Q: The target is chorismate mutase from the Terrabacteria group, possibly a single domain of it.

Target sequence: METVKAFRGATTVDANTREAILAATRELLTEMIARNKIDPRRVISVFFTATPDLNAAFPAEAARQLGYNDWALLDSVEMAVPGSLPRCIRVLIHAYHGGPGQEVQHVYLREAKTLRPDRVAARD

Starting nanobody, numbered sequentially along its chain: EVQLVESGGGVVQPGGSLRLSCVASRILDDYDPMAWYRQTPGNQRDWLATILSDGRTGYADSVKGRFTVSRDNAKNTVYLQMNSLRPEDTALYYCRDLQNPYWGQGTLVTVSS

A: Every structure and binding outcome here is a prediction from modeled complexes, not a measurement.

Q: The first step changes the binder's CDR3 with p.Pro101Phe. Is predicted binding stronger or weaker?

A: Much weaker, so the starting design remains the incumbent, the best so far. Pro101 rests against Ala34 on a target helix, whereas the phenylalanine variant has no reliable placement. A compact ring suits that small surface, and a large aromatic one probably lacks room.

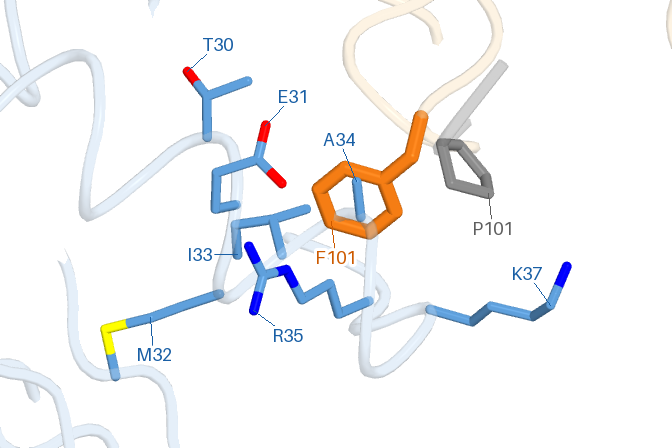
Binder change p.Pro101Phe overlaid on the earlier pose near target Glu31, Ala34 and Lys37, with the old side chain gray, the new one orange and target residues blue. Only one of the repeated predictions is pictured each time, with dashes for its possible hydrogen bonds; the description keeps to bonds found in a majority of the models.

Q: Do p.Tyr31Gly in CDR1, p.Gly55Arg in CDR2 and p.Gln99Ser in CDR3 together weaken or strengthen the predicted grip?

A: They weaken it and are dropped. In the incumbent, Tyr31 lies against target Arg41 and Gln99 against target Pro40, while Gly55 has no lasting contact. The variant's pose is uncertain. Shortening both contacting side chains may leave that target loop uncovered, but no single change can be blamed.

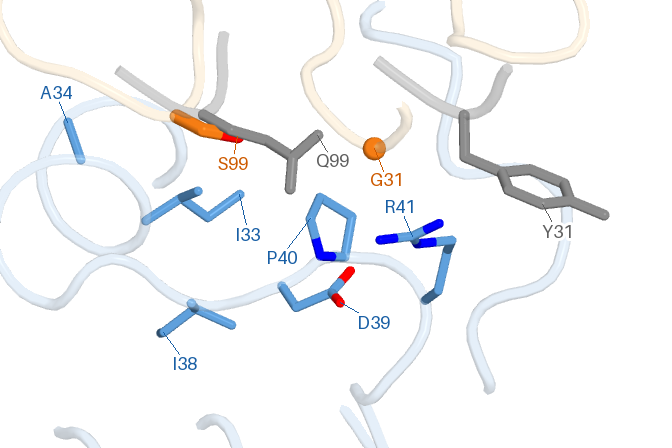
Binder changes p.Gln99Ser and p.Tyr31Gly beside target Asp39, Pro40 and Arg41.

Q: How does p.Leu98Ile, in CDR3, rank against the incumbent?

A: About level in predicted binding, so Leu98 stays. Leucine packs against target Leu66, while isoleucine, which branches closer to the backbone, only grazes target Thr30, Leu66 and Tyr68. Elsewhere, binder Tyr31 gains packing with target Pro40, and binder Gln99 with target Ile33, perhaps offsetting the looser fit.

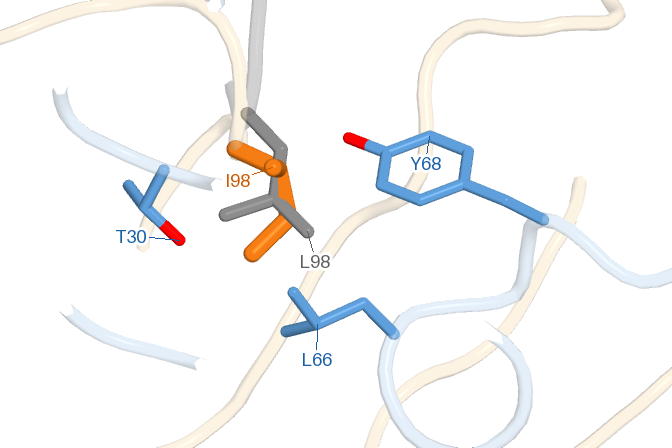
Binder change p.Leu98Ile among target Thr30, Leu66 and Tyr68.

Q: Which word fits the predicted binding of p.Pro101Tyr, stronger or weaker?

A: Weaker, and it is not kept. Proline's fit against target Ala34 gives way to an uncertain pose. The setback is smaller than with phenylalanine, but both suggest that an aromatic ring is too bulky beside this helix.

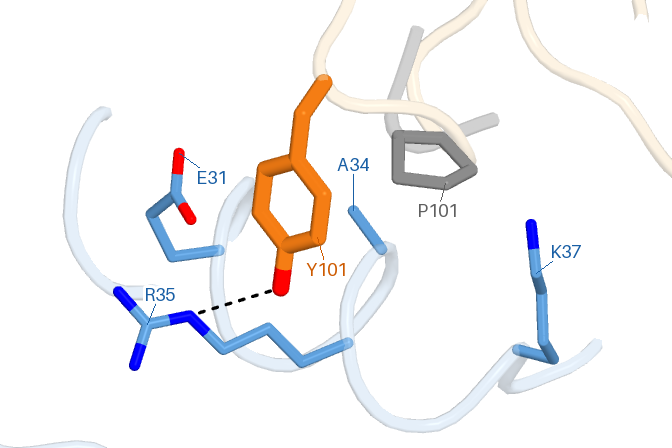
Binder change p.Pro101Tyr near target Glu31, Ala34, Arg35 and Lys37.

Q: What happens to the modeled grip with p.Asp29Glu in CDR1, plus p.Thr50Asn and p.Leu52Asp in CDR2?

A: It weakens greatly, and the incumbent stands. Asp29 forms a salt bridge with target Arg41, while Thr50 and Leu52 sit against target Leu66 and Gly67 respectively. The variant finds no dependable pose. Burying an amide and a charge on that largely nonpolar surface could be costly, though the longer acid at 29 may also matter.

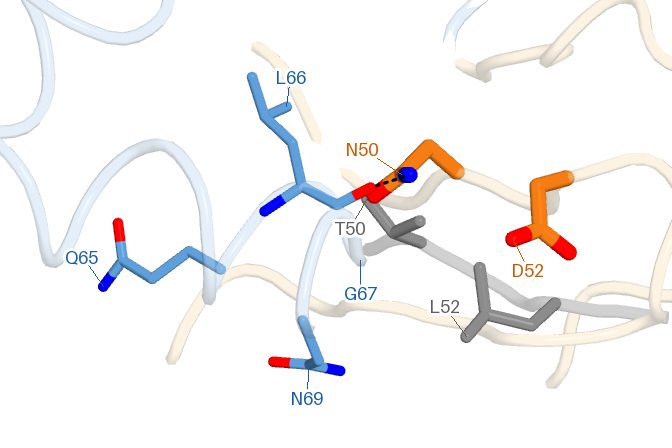
Binder changes p.Thr50Asn and p.Leu52Asp near target Gln65, Leu66, Gly67 and Asn69.

Q: Where does the combination of p.Tyr31His, p.Thr50Trp and, in CDR3, p.Arg96Lys rank?

A: Far below the incumbent in the predictions, so it is discarded. The original residues meet target Arg41, Leu66 and Glu31 respectively, the last through a salt bridge. The variant cannot be placed with confidence. Tryptophan crowding Leu66 is plausible, but the smaller ring at 31 and shorter base at 96 are not tested separately.

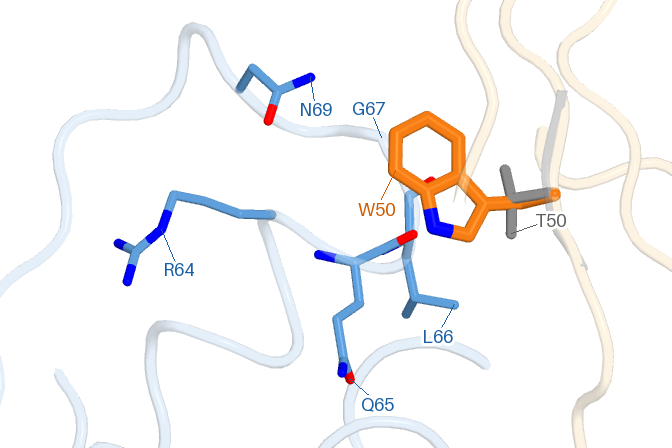
Binder change p.Thr50Trp overlaid on the earlier pose near target Gln65, Leu66 and Gly67.

Q: Is p.Thr50Ile alone predicted to bind more strongly or more weakly?

A: Far more weakly, so Thr50 stays. Threonine nestles against target Leu66, but isoleucine yields no trustworthy pose. Although a hydrophobic side chain seems a natural partner for leucine, this spot apparently needs less bulk, the hydroxyl, or both.

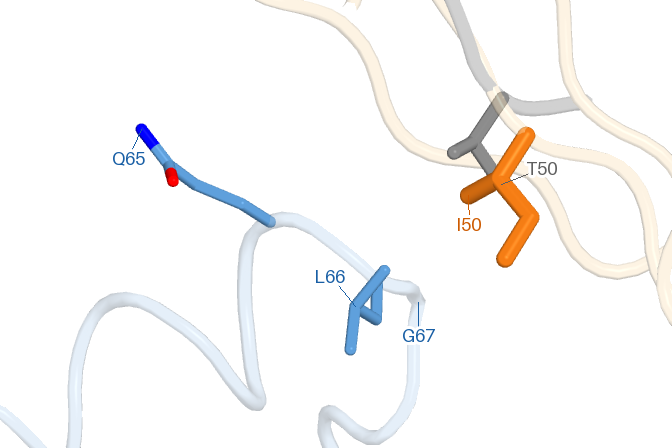
Binder change p.Thr50Ile beside target Gln65, Leu66 and Gly67.

Q: Do p.Tyr31Ala, p.Gly55Arg and p.Gln99Arg together loosen or tighten the predicted grip?

A: They tighten it, and all three enter the new incumbent. Ala31 only brushes target Arg41, where tyrosine packed, and position 55 still has no stable contact. Gln99 lay against target Pro40, whereas Arg99 extends along Ile38, Asp39 and Pro40 and hydrogen bonds to the target backbone at Lys37 and Ile38. Arginine's long stem and donor-rich tip suit a loop's exposed carbonyls. That makes it the likeliest contributor, though this step does not isolate it.

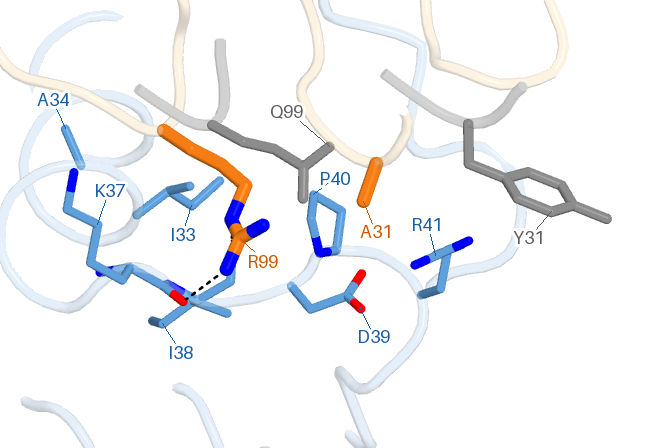
Binder changes p.Gln99Arg and p.Tyr31Ala along the target loop from Lys37 to Arg41.

Q: How does p.Arg56Lys, in CDR2, compare with this incumbent?

A: Level in predicted binding, and it is not adopted. Arg56 forms a salt bridge with target Asp70, while lysine makes no persistent contact. The bridge therefore seems to add little, as is common for charge pairs exposed to water.

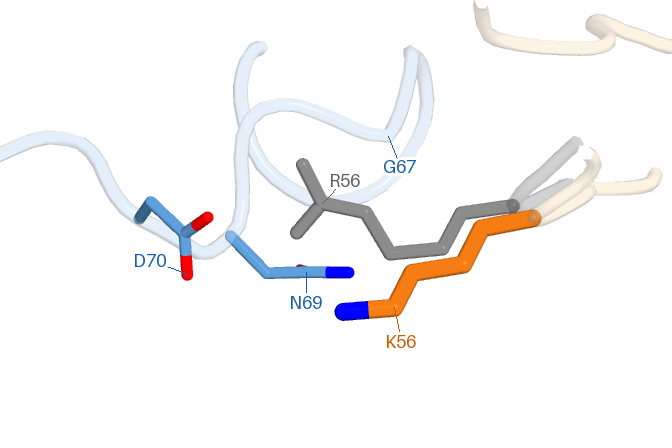
Binder change p.Arg56Lys near target Gly67, Asn69 and Asp70.

Q: With p.Gly58Lys in CDR2, and p.Asn100Ala and p.Pro101Ile in CDR3, is modeled binding stronger or weaker?

A: Much weaker, so none is kept. In the incumbent, Gly58 skims target Gln65, Asn100 hydrogen bonds to target Lys37, and Pro101 lightly touches target Ala34. The variant has no settled pose. Alanine cannot make the side-chain hydrogen bonds of asparagine, and the other changes add bulk, so any could contribute.

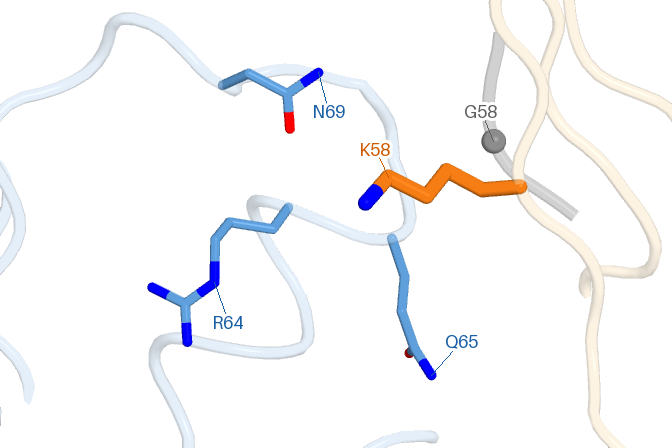
Binder change p.Gly58Lys near target Arg64, Gln65 and Asn69.

Q: Does p.Arg56Asn weaken or strengthen the computed grip?

A: It strengthens it, and Asn56 joins the incumbent. The salt bridge with target Asp70 gives way to light contact with target Gly67, Asn69 and Asp70, and binder Arg96 also loses its bridge to target Glu31. These contacts do not explain the gain. A short, neutral amide may simply sit more easily against this loop.

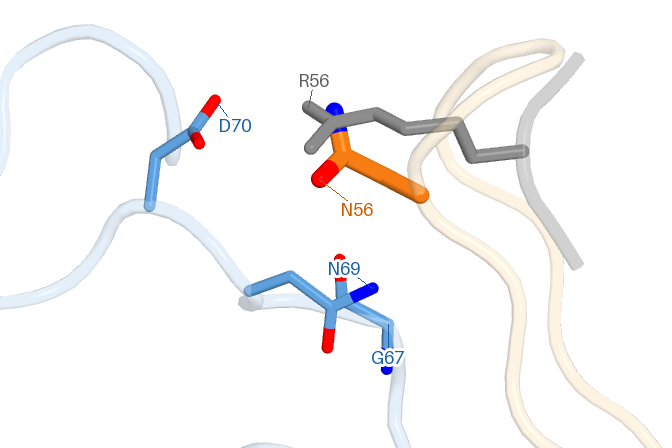
Binder change p.Arg56Asn beside target Gly67, Asn69 and Asp70.

Q: How do p.Asp29Ser and p.Asp32Asn in CDR1, together with p.Pro101Asn, rank?

A: Far below the incumbent in predicted binding, and they are dropped. Neither aspartate is in steady contact with the target by now, while Pro101 rests on target Ala34. The variant's placement is unreliable. Removing two negative charges might alter CDR1's shape or its attraction to nearby basic target residues, but the contacts cannot identify a cause.

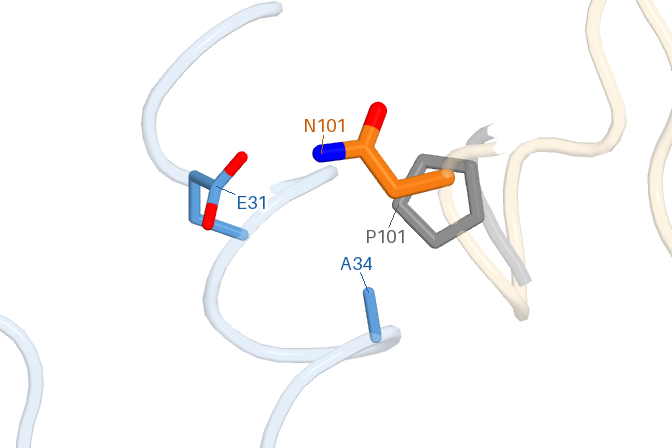
Binder change p.Pro101Asn overlaid on the earlier pose near target Glu31 and Ala34.

Q: Stronger or weaker predicted binding for p.Asp32Asn, p.Asn56Ser and p.Arg99Asn together?

A: Far weaker, leaving the incumbent in place. Asp32 has no regular partner and Asn56 only grazes its target loop. Arg99, however, lies along target Ile33, Lys37, Ile38 and Asp39 and hydrogen bonds to the backbone there. No convincing pose emerges for the variant. Asparagine is probably too short to replace Arg99, although p.Asp32Asn also features in the previous setback.

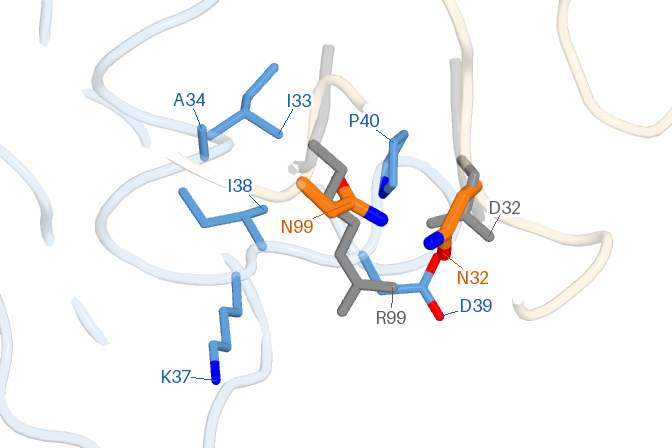
Binder changes p.Arg99Asn and p.Asp32Asn near target Ile33, Lys37, Ile38, Asp39 and Pro40.

Q: What does p.Asn56Tyr do to the modeled grip?

A: It weakens it sharply, so Asn56 stays. Where asparagine touches lightly, tyrosine packs against target Asn69 and Asp70 and hydrogen bonds to Asp70. The added contacts do not account for the loss. Perhaps the rigid ring keeps the rest of CDR2 from seating well.

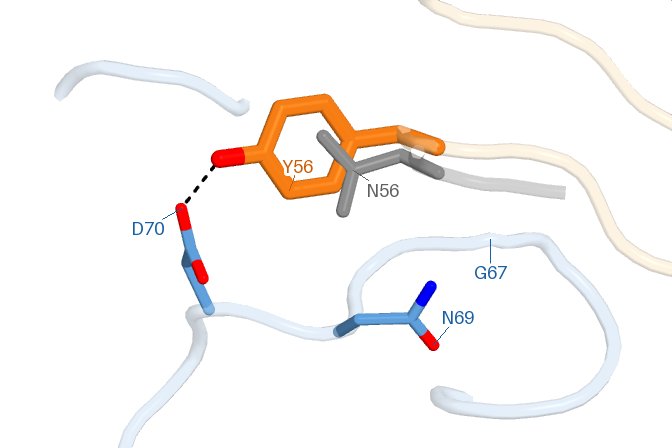
Binder change p.Asn56Tyr beside target Gly67, Asn69 and Asp70.

Q: Where does p.Gly58Tyr stand relative to the incumbent?

A: Far below it in the predictions, so glycine is retained. Gly58 skims target Arg64, Gln65 and Gly67, while tyrosine presses against target Gly67 and Asn69. Meanwhile binder Pro33 loses its packing with target Tyr68, and binder Arg99 with target Ile33. The ring may act as a wedge, gaining local contact while shifting the wider interface.

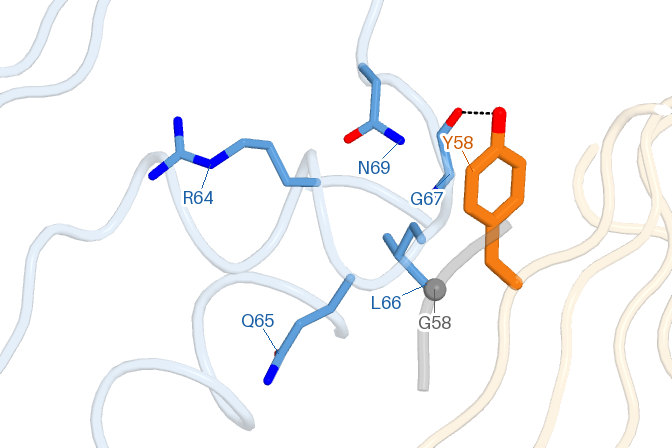
Binder change p.Gly58Tyr near target Arg64, Gln65, Gly67 and Asn69.

Q: Is p.Pro101Asn by itself predicted to bind more strongly or more weakly?

A: Neither; it is about equal, and Pro101 stays. Packing against target Ala34 becomes a light touch on Glu31 and Ala34. Binder Asn56 gains packing with target Gly67 and a hydrogen bond to Asn69, while binder Arg99 slips off target Ile33. Position 101 thus seems to need modest size more than proline itself. The earlier loss with this change probably involves the accompanying p.Asp29Ser, p.Asp32Asn or both.

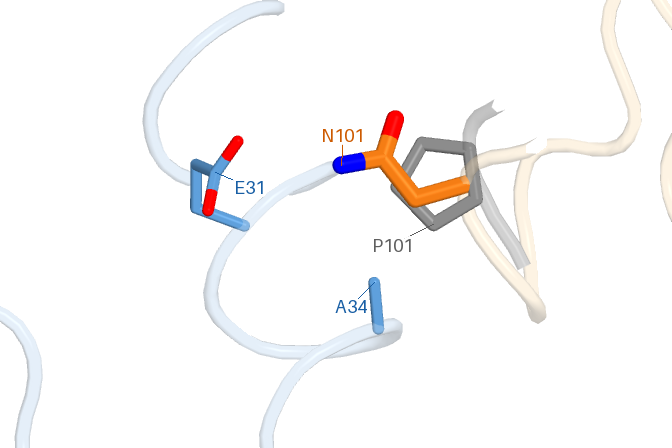
Binder change p.Pro101Asn beside target Glu31 and Ala34.

Q: Does p.Thr50Ser weaken or strengthen the predicted grip?

A: It strengthens it, and this variant becomes the incumbent. Serine still packs against target Leu66, keeping threonine's hydroxyl without its methyl group. Binder Asn56 now hydrogen bonds to the backbone of target Asn69, and the backbone of binder Thr57 also bonds to Asn69. Less bulk may let CDR2 settle closer, which fits the poor result with isoleucine.

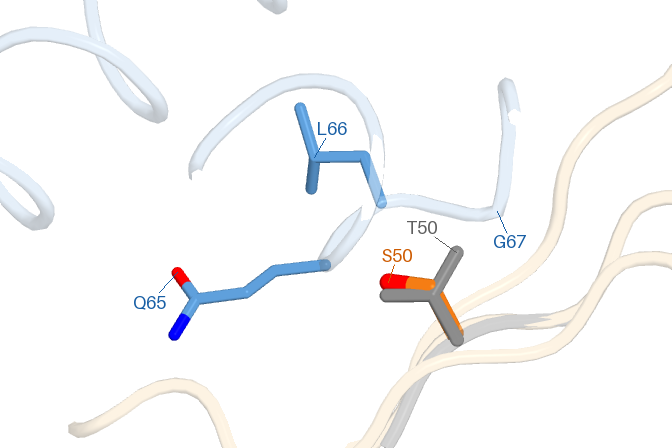
Binder change p.Thr50Ser beside target Gln65, Leu66 and Gly67.

Q: Which design is best overall?

A: This incumbent, carrying p.Tyr31Ala, p.Thr50Ser, p.Gly55Arg, p.Arg56Asn and p.Gln99Arg. It is predicted to bind far better than the start, and its interface is modeled with confidence.

Final sequence: EVQLVESGGGVVQPGGSLRLSCVASRILDDADPMAWYRQTPGNQRDWLASILSDRNTGYADSVKGRFTVSRDNAKNTVYLQMNSLRPEDTALYYCRDLRNPYWGQGTLVTVSS

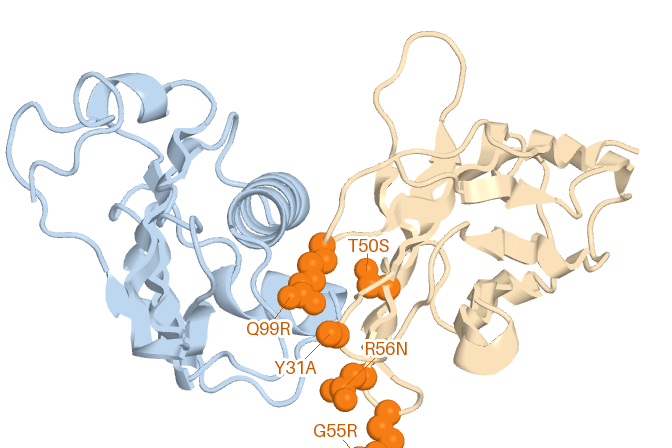
The whole final complex, with the target pale blue, the binder pale orange and side chains that differ from the start as orange spheres.

Q: What does this target want from a binder?

A: The predictions favor nonpolar packing on its helices and hydrogen bonds to its loops. On the helices, binder Trp47 covers target Arg26, Gln65 and Leu66, with a small, hydroxyl-bearing Ser50 also against Leu66. Binder Leu98 meets target Thr30, a compact residue at 101 faces target Ala34, and acidic binder Asp61 pairs with target Arg18.

Along the loops, binder Arg99 supplies a long hydrogen-bond donor for the backbone of target Lys37 and Ile38, and binder Asn100 bonds to Lys37. Binder Pro33 and Leu52 provide nonpolar cover for target Pro40, with Pro33 also meeting Tyr68. A short amide at binder position 56 and the backbone of Thr57 engage target Asn69.

The predictions disfavor aromatic rings at binder positions 56, 58 and 101, and isoleucine at 50. Shortening Arg99 or neutralizing Asp32 looks risky, though that evidence comes only from combined changes. Salt bridges to target Glu31 and Asp70 appear dispensable, and close overall fit seems to matter more than extra local contact.